The target was glutaredoxin from Marinococcus luteus.

Target sequence: MVTLYTIDGCQDCWHWREMLEKNHISFREKNLFTDKQAVNDLLASIGEVKAPVLLCRKKQIPLSSVLASHC

Starting nanobody, numbered sequentially along the chain: QVKLEESGGGLVQAGGSLRLSCAASERLPDRYVLAWFRQAPGAEREFVAVILLGSGATYYADSVKGRFTISRDNAKVTVYLQMNNLKREDTAVYFCAVTSSFFSVSREEEYRYWGQGTQVTVSS

Structure prediction before any mutation:
Amino acid sequence: MVTLYTIDGCQDCWHWREMLEKNHISFREKNLFTDKQAVNDLLASIGEVKAPVLLCRKKQIPLSSVLASHC
Amino acid sequence: QVKLEESGGGLVQAGGSLRLSCAASERLPDRYVLAWFRQAPGAEREFVAVILLGSGATYYADSVKGRFTISRDNAKVTVYLQMNNLKREDTAVYFCAVTSSFFSVSREEEYRYWGQGTQVTVSS
Repeated sequence: MVTLYTIDGCQDCWHWREMLEKNHISFREKNLFTDKQAVNDLLASIGEVKAPVLLCRKKQIPLSSVLASHC
Repeated sequence: QVKLEESGGGLVQAGGSLRLSCAASERLPDRYVLAWFRQAPGAEREFVAVILLGSGATYYADSVKGRFTISRDNAKVTVYLQMNNLKREDTAVYFCAVTSSFFSVSREEEYRYWGQGTQVTVSS
């Protein structure tokens, strides 16, 4: 399961979401402003808080790799 | 539009504690993040701590983890930085800053509104 981490009003977050949907990629979305666990996920996985981020198996993965079904 | 005012700085002995306040001119929306940065003499400004106002989640630079705590009041008008077990290397001007848009919360370039700073000096 791929998880997309986003914030409100983020143009890149919207673009990444659109690309995942267009390519029929199953994903979960977590918003950093409303979900405290989302921030904890990023700290545990990559040691910093940023958006957008894609995690696969608790590891940051590029959008291009997700679109190529490498998760 | 948002004005920020830091207070609570001063002179403190090593091992001591200090509590900084960042007061906003208006209540900050839940989509804002507020961070503390600091700048020692002759150094670049560095990230200290951040709170995401909507979720209450916090994140700290490694150099202050376990010693500093960022928190907010219920009205989200004032954010605090509790600094414990202060060391000489914590001597700096401390700035609060806010933004509602970012790639990374620890990068100073992301923050739109800044306070003027408050001096913290740790003596031996």

All structures and changes in binding described here were computed predictions, not laboratory measurements.

Round 1 paired V33I in CDR1 with A57T in CDR2. According to the prediction, these swaps made the binder worse at holding the target. Binder Val33 had rested against target Phe33, and binder Ala57 against target Val39. Both replacements added bulk, so crowding was plausible, but the variant could not be placed reliably and neither swap could be singled out. The starting design remained the running best.

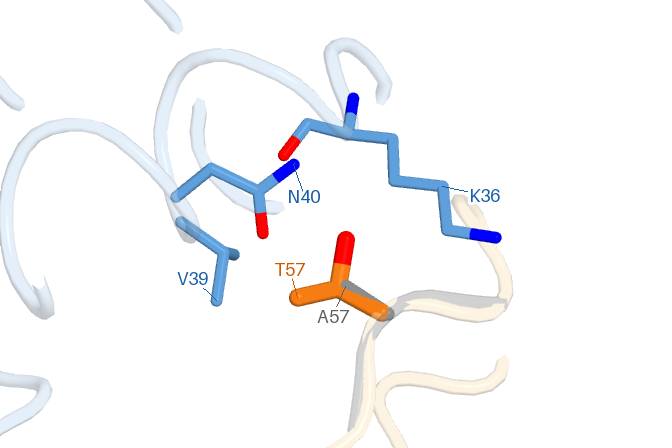
A57T overlaid on the earlier pose, with the old side chain gray, the new one orange, and target Lys36, Val39 and Asn40 blue. Here and below, any dashes link polar atoms that lie close in one sampled model; some don't hold up in repeat predictions, and the text doesn't count them.

Round 2 combined S55K in CDR2 with S100D in CDR3. Owing to these swaps, the modelled complex weakened. Binder Ser55 had shared a backbone hydrogen bond with target Phe33 and leaned on target Lys36, while binder Ser100 had grazed target Asp8 and Phe33. Each new charge may have been repelled by a like charge nearby, although no dependable structure emerged to support this.

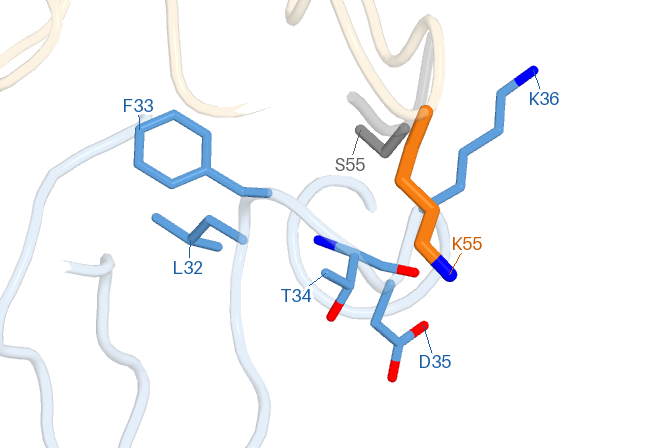
S55K overlaid on the earlier pose, beside target residues Leu32 through Lys36.

Round 3 tried R31W in CDR1. The model suggested that this left affinity for the target lower than before. Binder Arg31 had lain against target Phe33, and a broad, rigid indole perhaps could not follow the path of the flexible arginine. The variant's placement was too uncertain to tell.

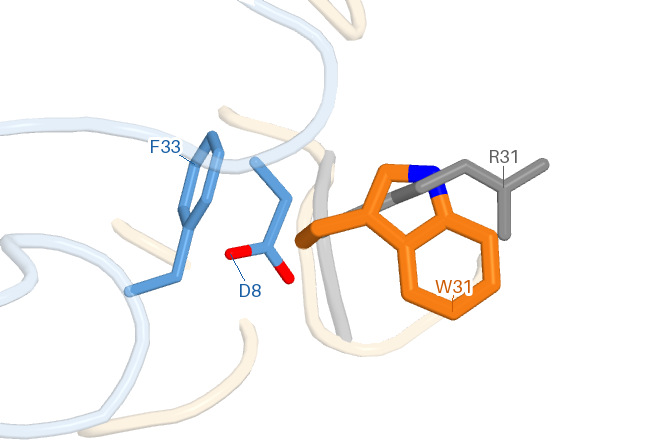
R31W overlaid on the earlier pose, near target Asp8 and Phe33.

Round 4 introduced F103I in CDR3. Judged against the running best, it conferred no clear change in predicted binding and was not kept. Binder Phe103 had formed a backbone-to-backbone hydrogen bond with target Ala51, and isoleucine preserved it. Such a bond does not involve the side chain, which probably explained why the ring was dispensable.

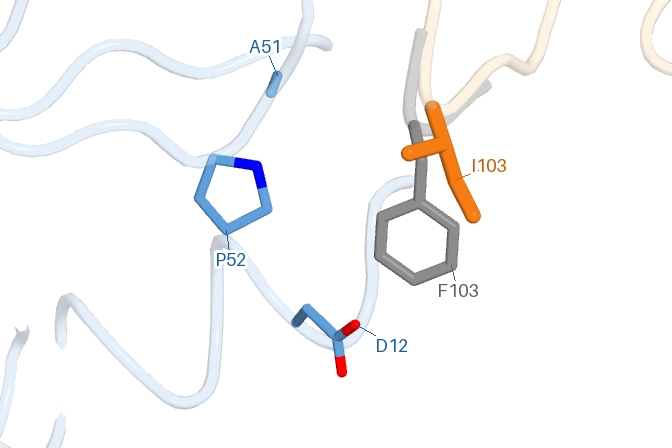
F103I with target Asp12, Ala51 and Pro52.

Round 5 tested S104T in CDR3. The variant's predicted engagement with the target intensified greatly, and it became the running best. Binder Ser104 had only brushed target Glu48, Val49 and Lys50, whereas threonine packed against Glu48 and Lys50. Elsewhere, binder Tyr59 and Ser106 gained hydrogen bonds to target Glu48, and binder Phe102 reached target Val49. Threonine adds a methyl group and favors an extended backbone, so it may have both filled space along the carbon stems of the charged side chains and steadied the loop.

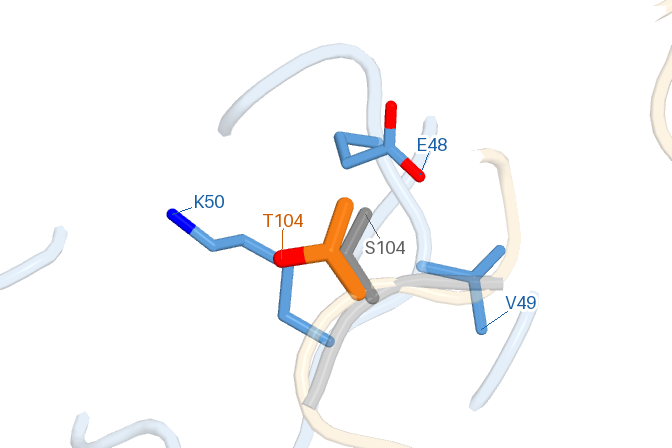
S104T with target Glu48, Val49 and Lys50.

Round 6 joined F102S and F103W in CDR3. According to the prediction, the pair made the binder far worse at holding the target. Binder Phe102 had nestled among target Ile7, Leu32, Phe33, Val49 and Lys50, while binder Phe103 had lain along target Lys50, Ala51 and Pro52. The variant had no trustworthy placement. A small, polar serine would cover that largely nonpolar patch poorly, though the bulky tryptophan could also have contributed.

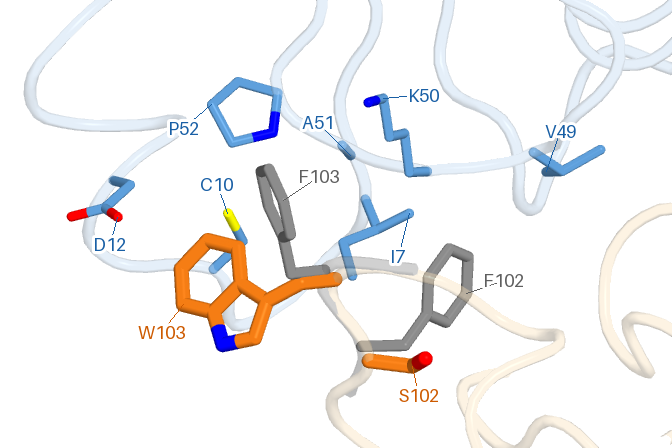
F102S and F103W with target residues including Ile7, Val49, Lys50, Ala51 and Pro52.

Round 7 made the CDR3 swap V105A. Owing to it, the complex was predicted to weaken sharply. Like valine, binder Ala105 touched target Val49 and shared a backbone hydrogen bond with it. However, binder Tyr59 lost its hydrogen bond to target Glu48, binder Thr104 left that same residue, and binder Phe102 left target Leu32. New contacts from binder Val33, Leu52 and Ser55 around target Leu32 and Phe33 apparently did not compensate. Valine's branched side chain may have braced the surrounding interface.

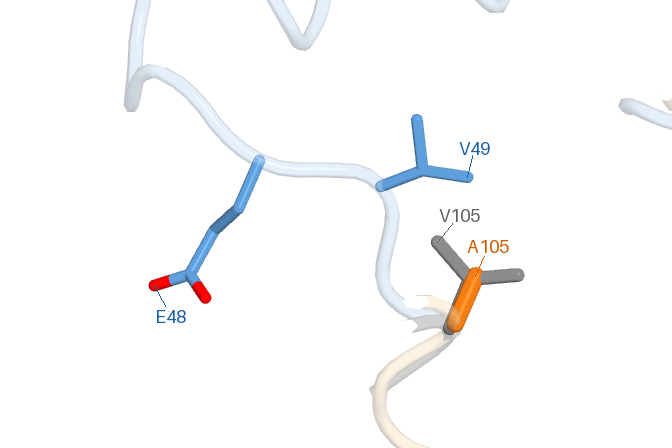
V105A with target Glu48 and Val49.

Round 8 tried F102I in CDR3. The model suggested that this left affinity far lower than before. The ring of binder Phe102 had spanned the target surface from Ile7 and Phe33 to Val49 and Lys50, and with isoleucine no convincing arrangement of the complex was found. Hydrophobicity alone therefore seemed insufficient, and the patch probably needed the reach and flat face of the ring.

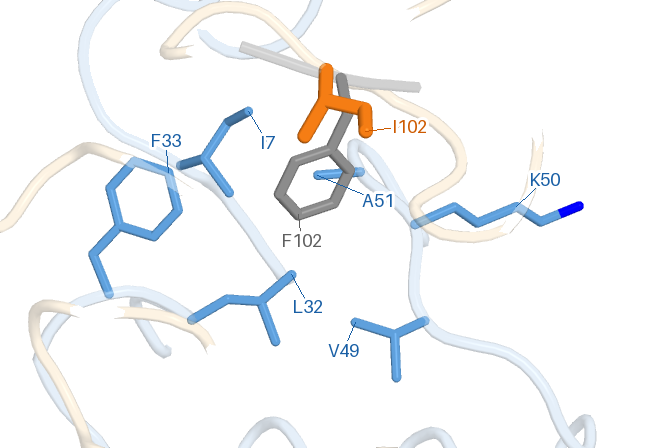
F102I with target Ile7, Leu32, Phe33, Val49, Lys50 and Ala51.

Round 9 paired D30G in CDR1 with G56D in CDR2. Judged against the running best, they conferred improved predicted binding, and both were carried forward alongside S104T. Before and after, binder position 30 only skimmed target Phe33, and binder position 56 only skimmed target Lys36, so the contacts did not explain the gain. Longer-range attraction between the new aspartate and that lysine was conceivable, but neither swap was tested alone.

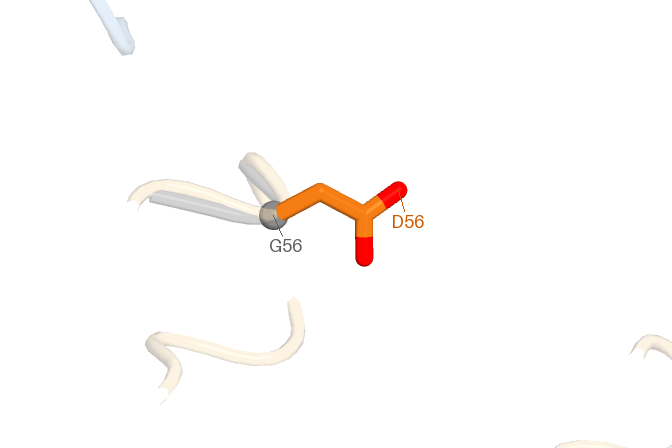
G56D, with no target residue close enough to be drawn.

Round 10 tested A57S in CDR2. The variant's engagement with the target was predicted to fade. Binder Ala57 had touched target Lys36 and Val39, and serine kept only Val39. Binder Tyr59 also lost its hydrogen bonds to target Gly47 and Glu48, and binder Arg31 left target Phe33, although binder Val33, Leu52 and Ser55 gained contacts around target Leu32 and Phe33. A hydroxyl may have suited this nonpolar spot poorly and nudged the binder aside.

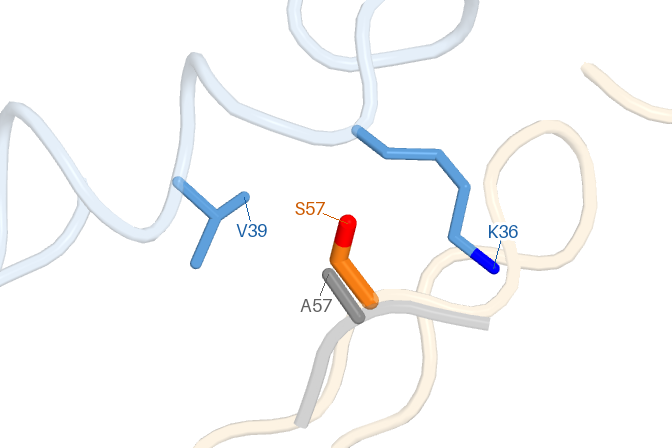
A57S with target Lys36 and Val39.

Round 11 introduced S55N in CDR2. According to the prediction, it made the binder no better or worse at holding the target, and serine stayed. Binder Ser55 had bonded to the backbone of target Phe33 and touched target Thr34 and Lys36. Asparagine kept the Lys36 contact and bonded instead to the backbone of target Leu32, which binder Phe102 no longer touched. The gains and losses appeared to balance.

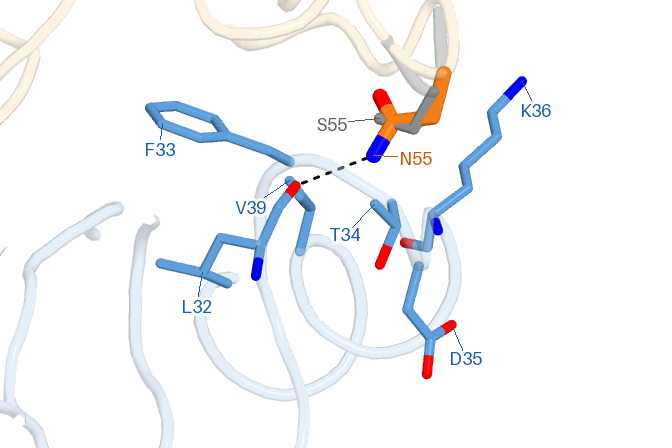
S55N with target residues Leu32 through Lys36, and Val39.

Round 12 made the CDR3 swap S106G. Owing to it, the modelled complex weakened greatly. Binder Ser106 had hydrogen-bonded to target Glu48, whereas glycine made no lasting contact. Binder Tyr59 and Thr104 also let go of that glutamate. The serine hydroxyl may have held the carboxylate where other residues could meet it, and glycine's flexibility may also have loosened the loop.

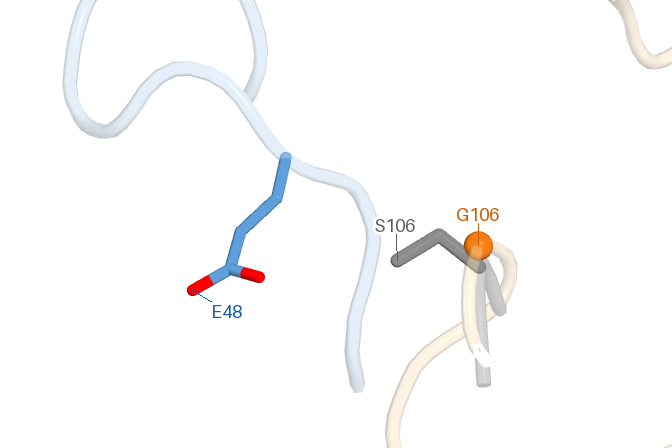
S106G with target Glu48.

Round 13 combined F103Y and V105S in CDR3. The model suggested that they left affinity much lower than before. Binder Phe103 and Val105 had made backbone hydrogen bonds with target Ala51 and Val49, respectively, but the variant's contacts could not be assigned with confidence. Losing valine's nonpolar bulk was a reasonable suspect, given V105A, although an effect of the tyrosine could not be excluded.

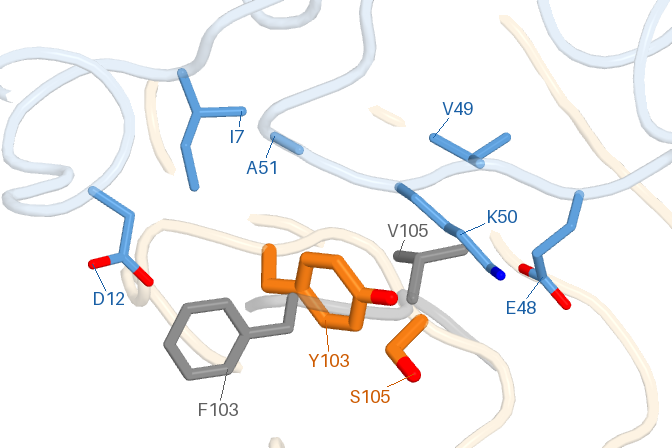
F103Y and V105S overlaid on the earlier pose, near target Ile7, Asp12 and Glu48 through Ala51.

Round 14 tried Y59I in CDR2. Judged against the running best, it conferred diminished predicted binding. Binder Tyr59 had lain against target Leu43, Glu48 and Val49, hydrogen-bonding to Glu48 and the backbone of Gly47. Isoleucine touched only the target's nonpolar Val39, Leu43 and Val49. Binder Thr104 and Ser106 also lost their hold on target Glu48, so the cost may have come partly from disturbing CDR3.

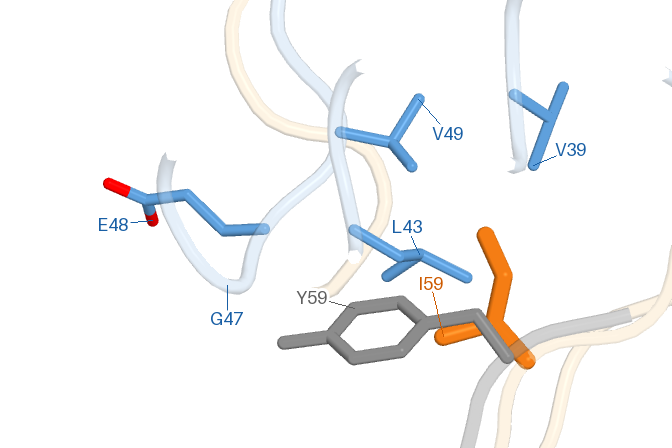
Y59I with target Val39, Leu43, Gly47, Glu48 and Val49.

Round 15 paired G54R in CDR2 with V105A in CDR3. The variant's predicted engagement with the target faded steeply. Binder Gly54 had made only glancing contact with target Phe33, while binder Val105 had sat against target Val49. No reliable structure showed the new contacts. Since V105A alone had already brought a large predicted loss, this round revealed little about the arginine.

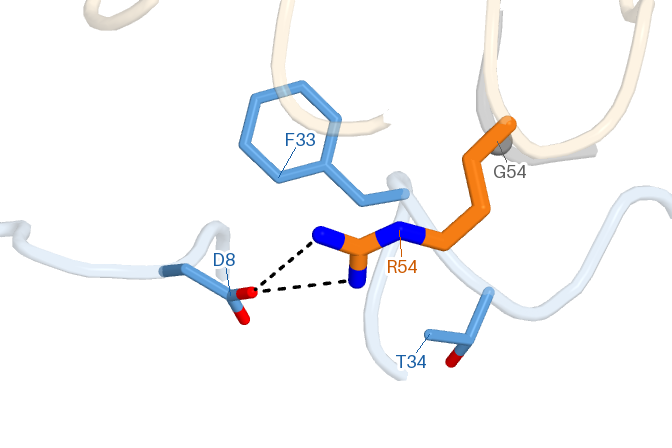
G54R with target Asp8, Phe33 and Thr34.

Round 16 tested Y59H in CDR2. According to the prediction, it made the binder better at holding the target, and it was kept. Histidine retained tyrosine's packing against target Leu43 and Val49 but gave up the contacts with target Gly47 and Glu48, so tyrosine's hydrogen bonds seemed dispensable. Unlike isoleucine, it left binder Thr104 and Ser106 engaged with target Glu48. A smaller flat ring may have fitted more comfortably, though the contacts alone did not explain the gain.

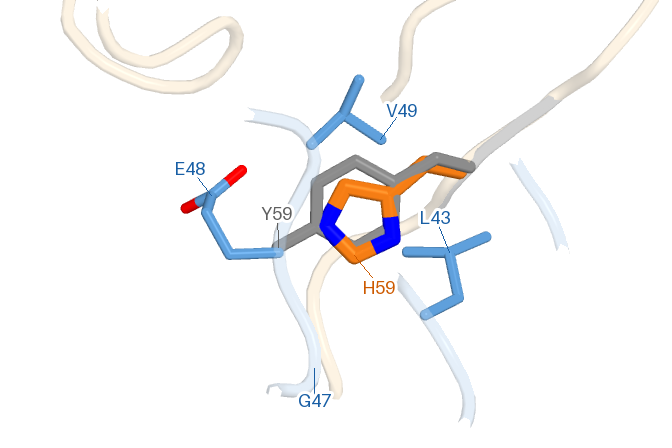
Y59H with target Leu43, Gly47, Glu48 and Val49.

The best design overall carried D30G, G56D, Y59H and S104T. It was predicted to bind far better than the starting nanobody, through a confidently modelled interface.

Final sequence: QVKLEESGGGLVQAGGSLRLSCAASERLPGRYVLAWFRQAPGAEREFVAVILLGSDATHYADSVKGRFTISRDNAKVTVYLQMNNLKREDTAVYFCAVTSSFFTVSREEEYRYWGQGTQVTVSS

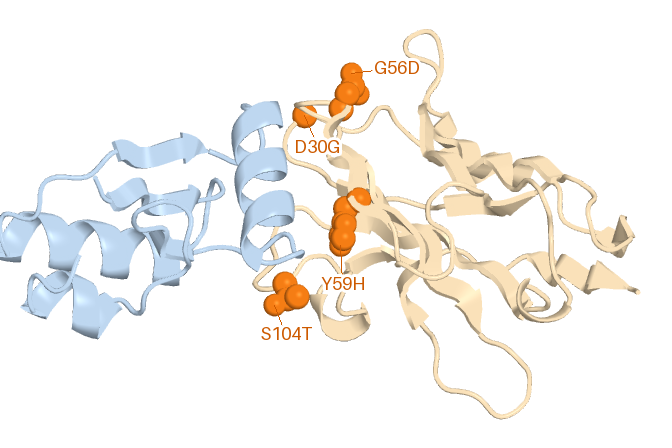
The whole final complex, with the target pale blue, the binder pale orange, and side chains that differ from the start as orange spheres.

The predictions favored a binder whose CDR3 ran along target Glu48 through Ala51. On the binder, that meant a phenylalanine ring at 102 for the nonpolar patch around target Ile7 and Phe33, threonine at 104 against target Glu48 and Lys50, valine at 105 against target Val49, and serine at 106 to bond with target Glu48. Binder position 103 seemed to work mainly through its backbone and accepted isoleucine.

In the binder's other loops, the predictions favored histidine at 59 against target Leu43 and Val49, a small nonpolar alanine at 57 beside target Val39, and arginine over tryptophan at 31. Serine and asparagine served about equally at 55, while Gly30 and Asp56 were supported only as a pair. The swaps to avoid, on this computed evidence, were those that removed the ring at 59 or 102, shrank Val105, added a hydroxyl at 57, or broke CDR3's hold on target Glu48.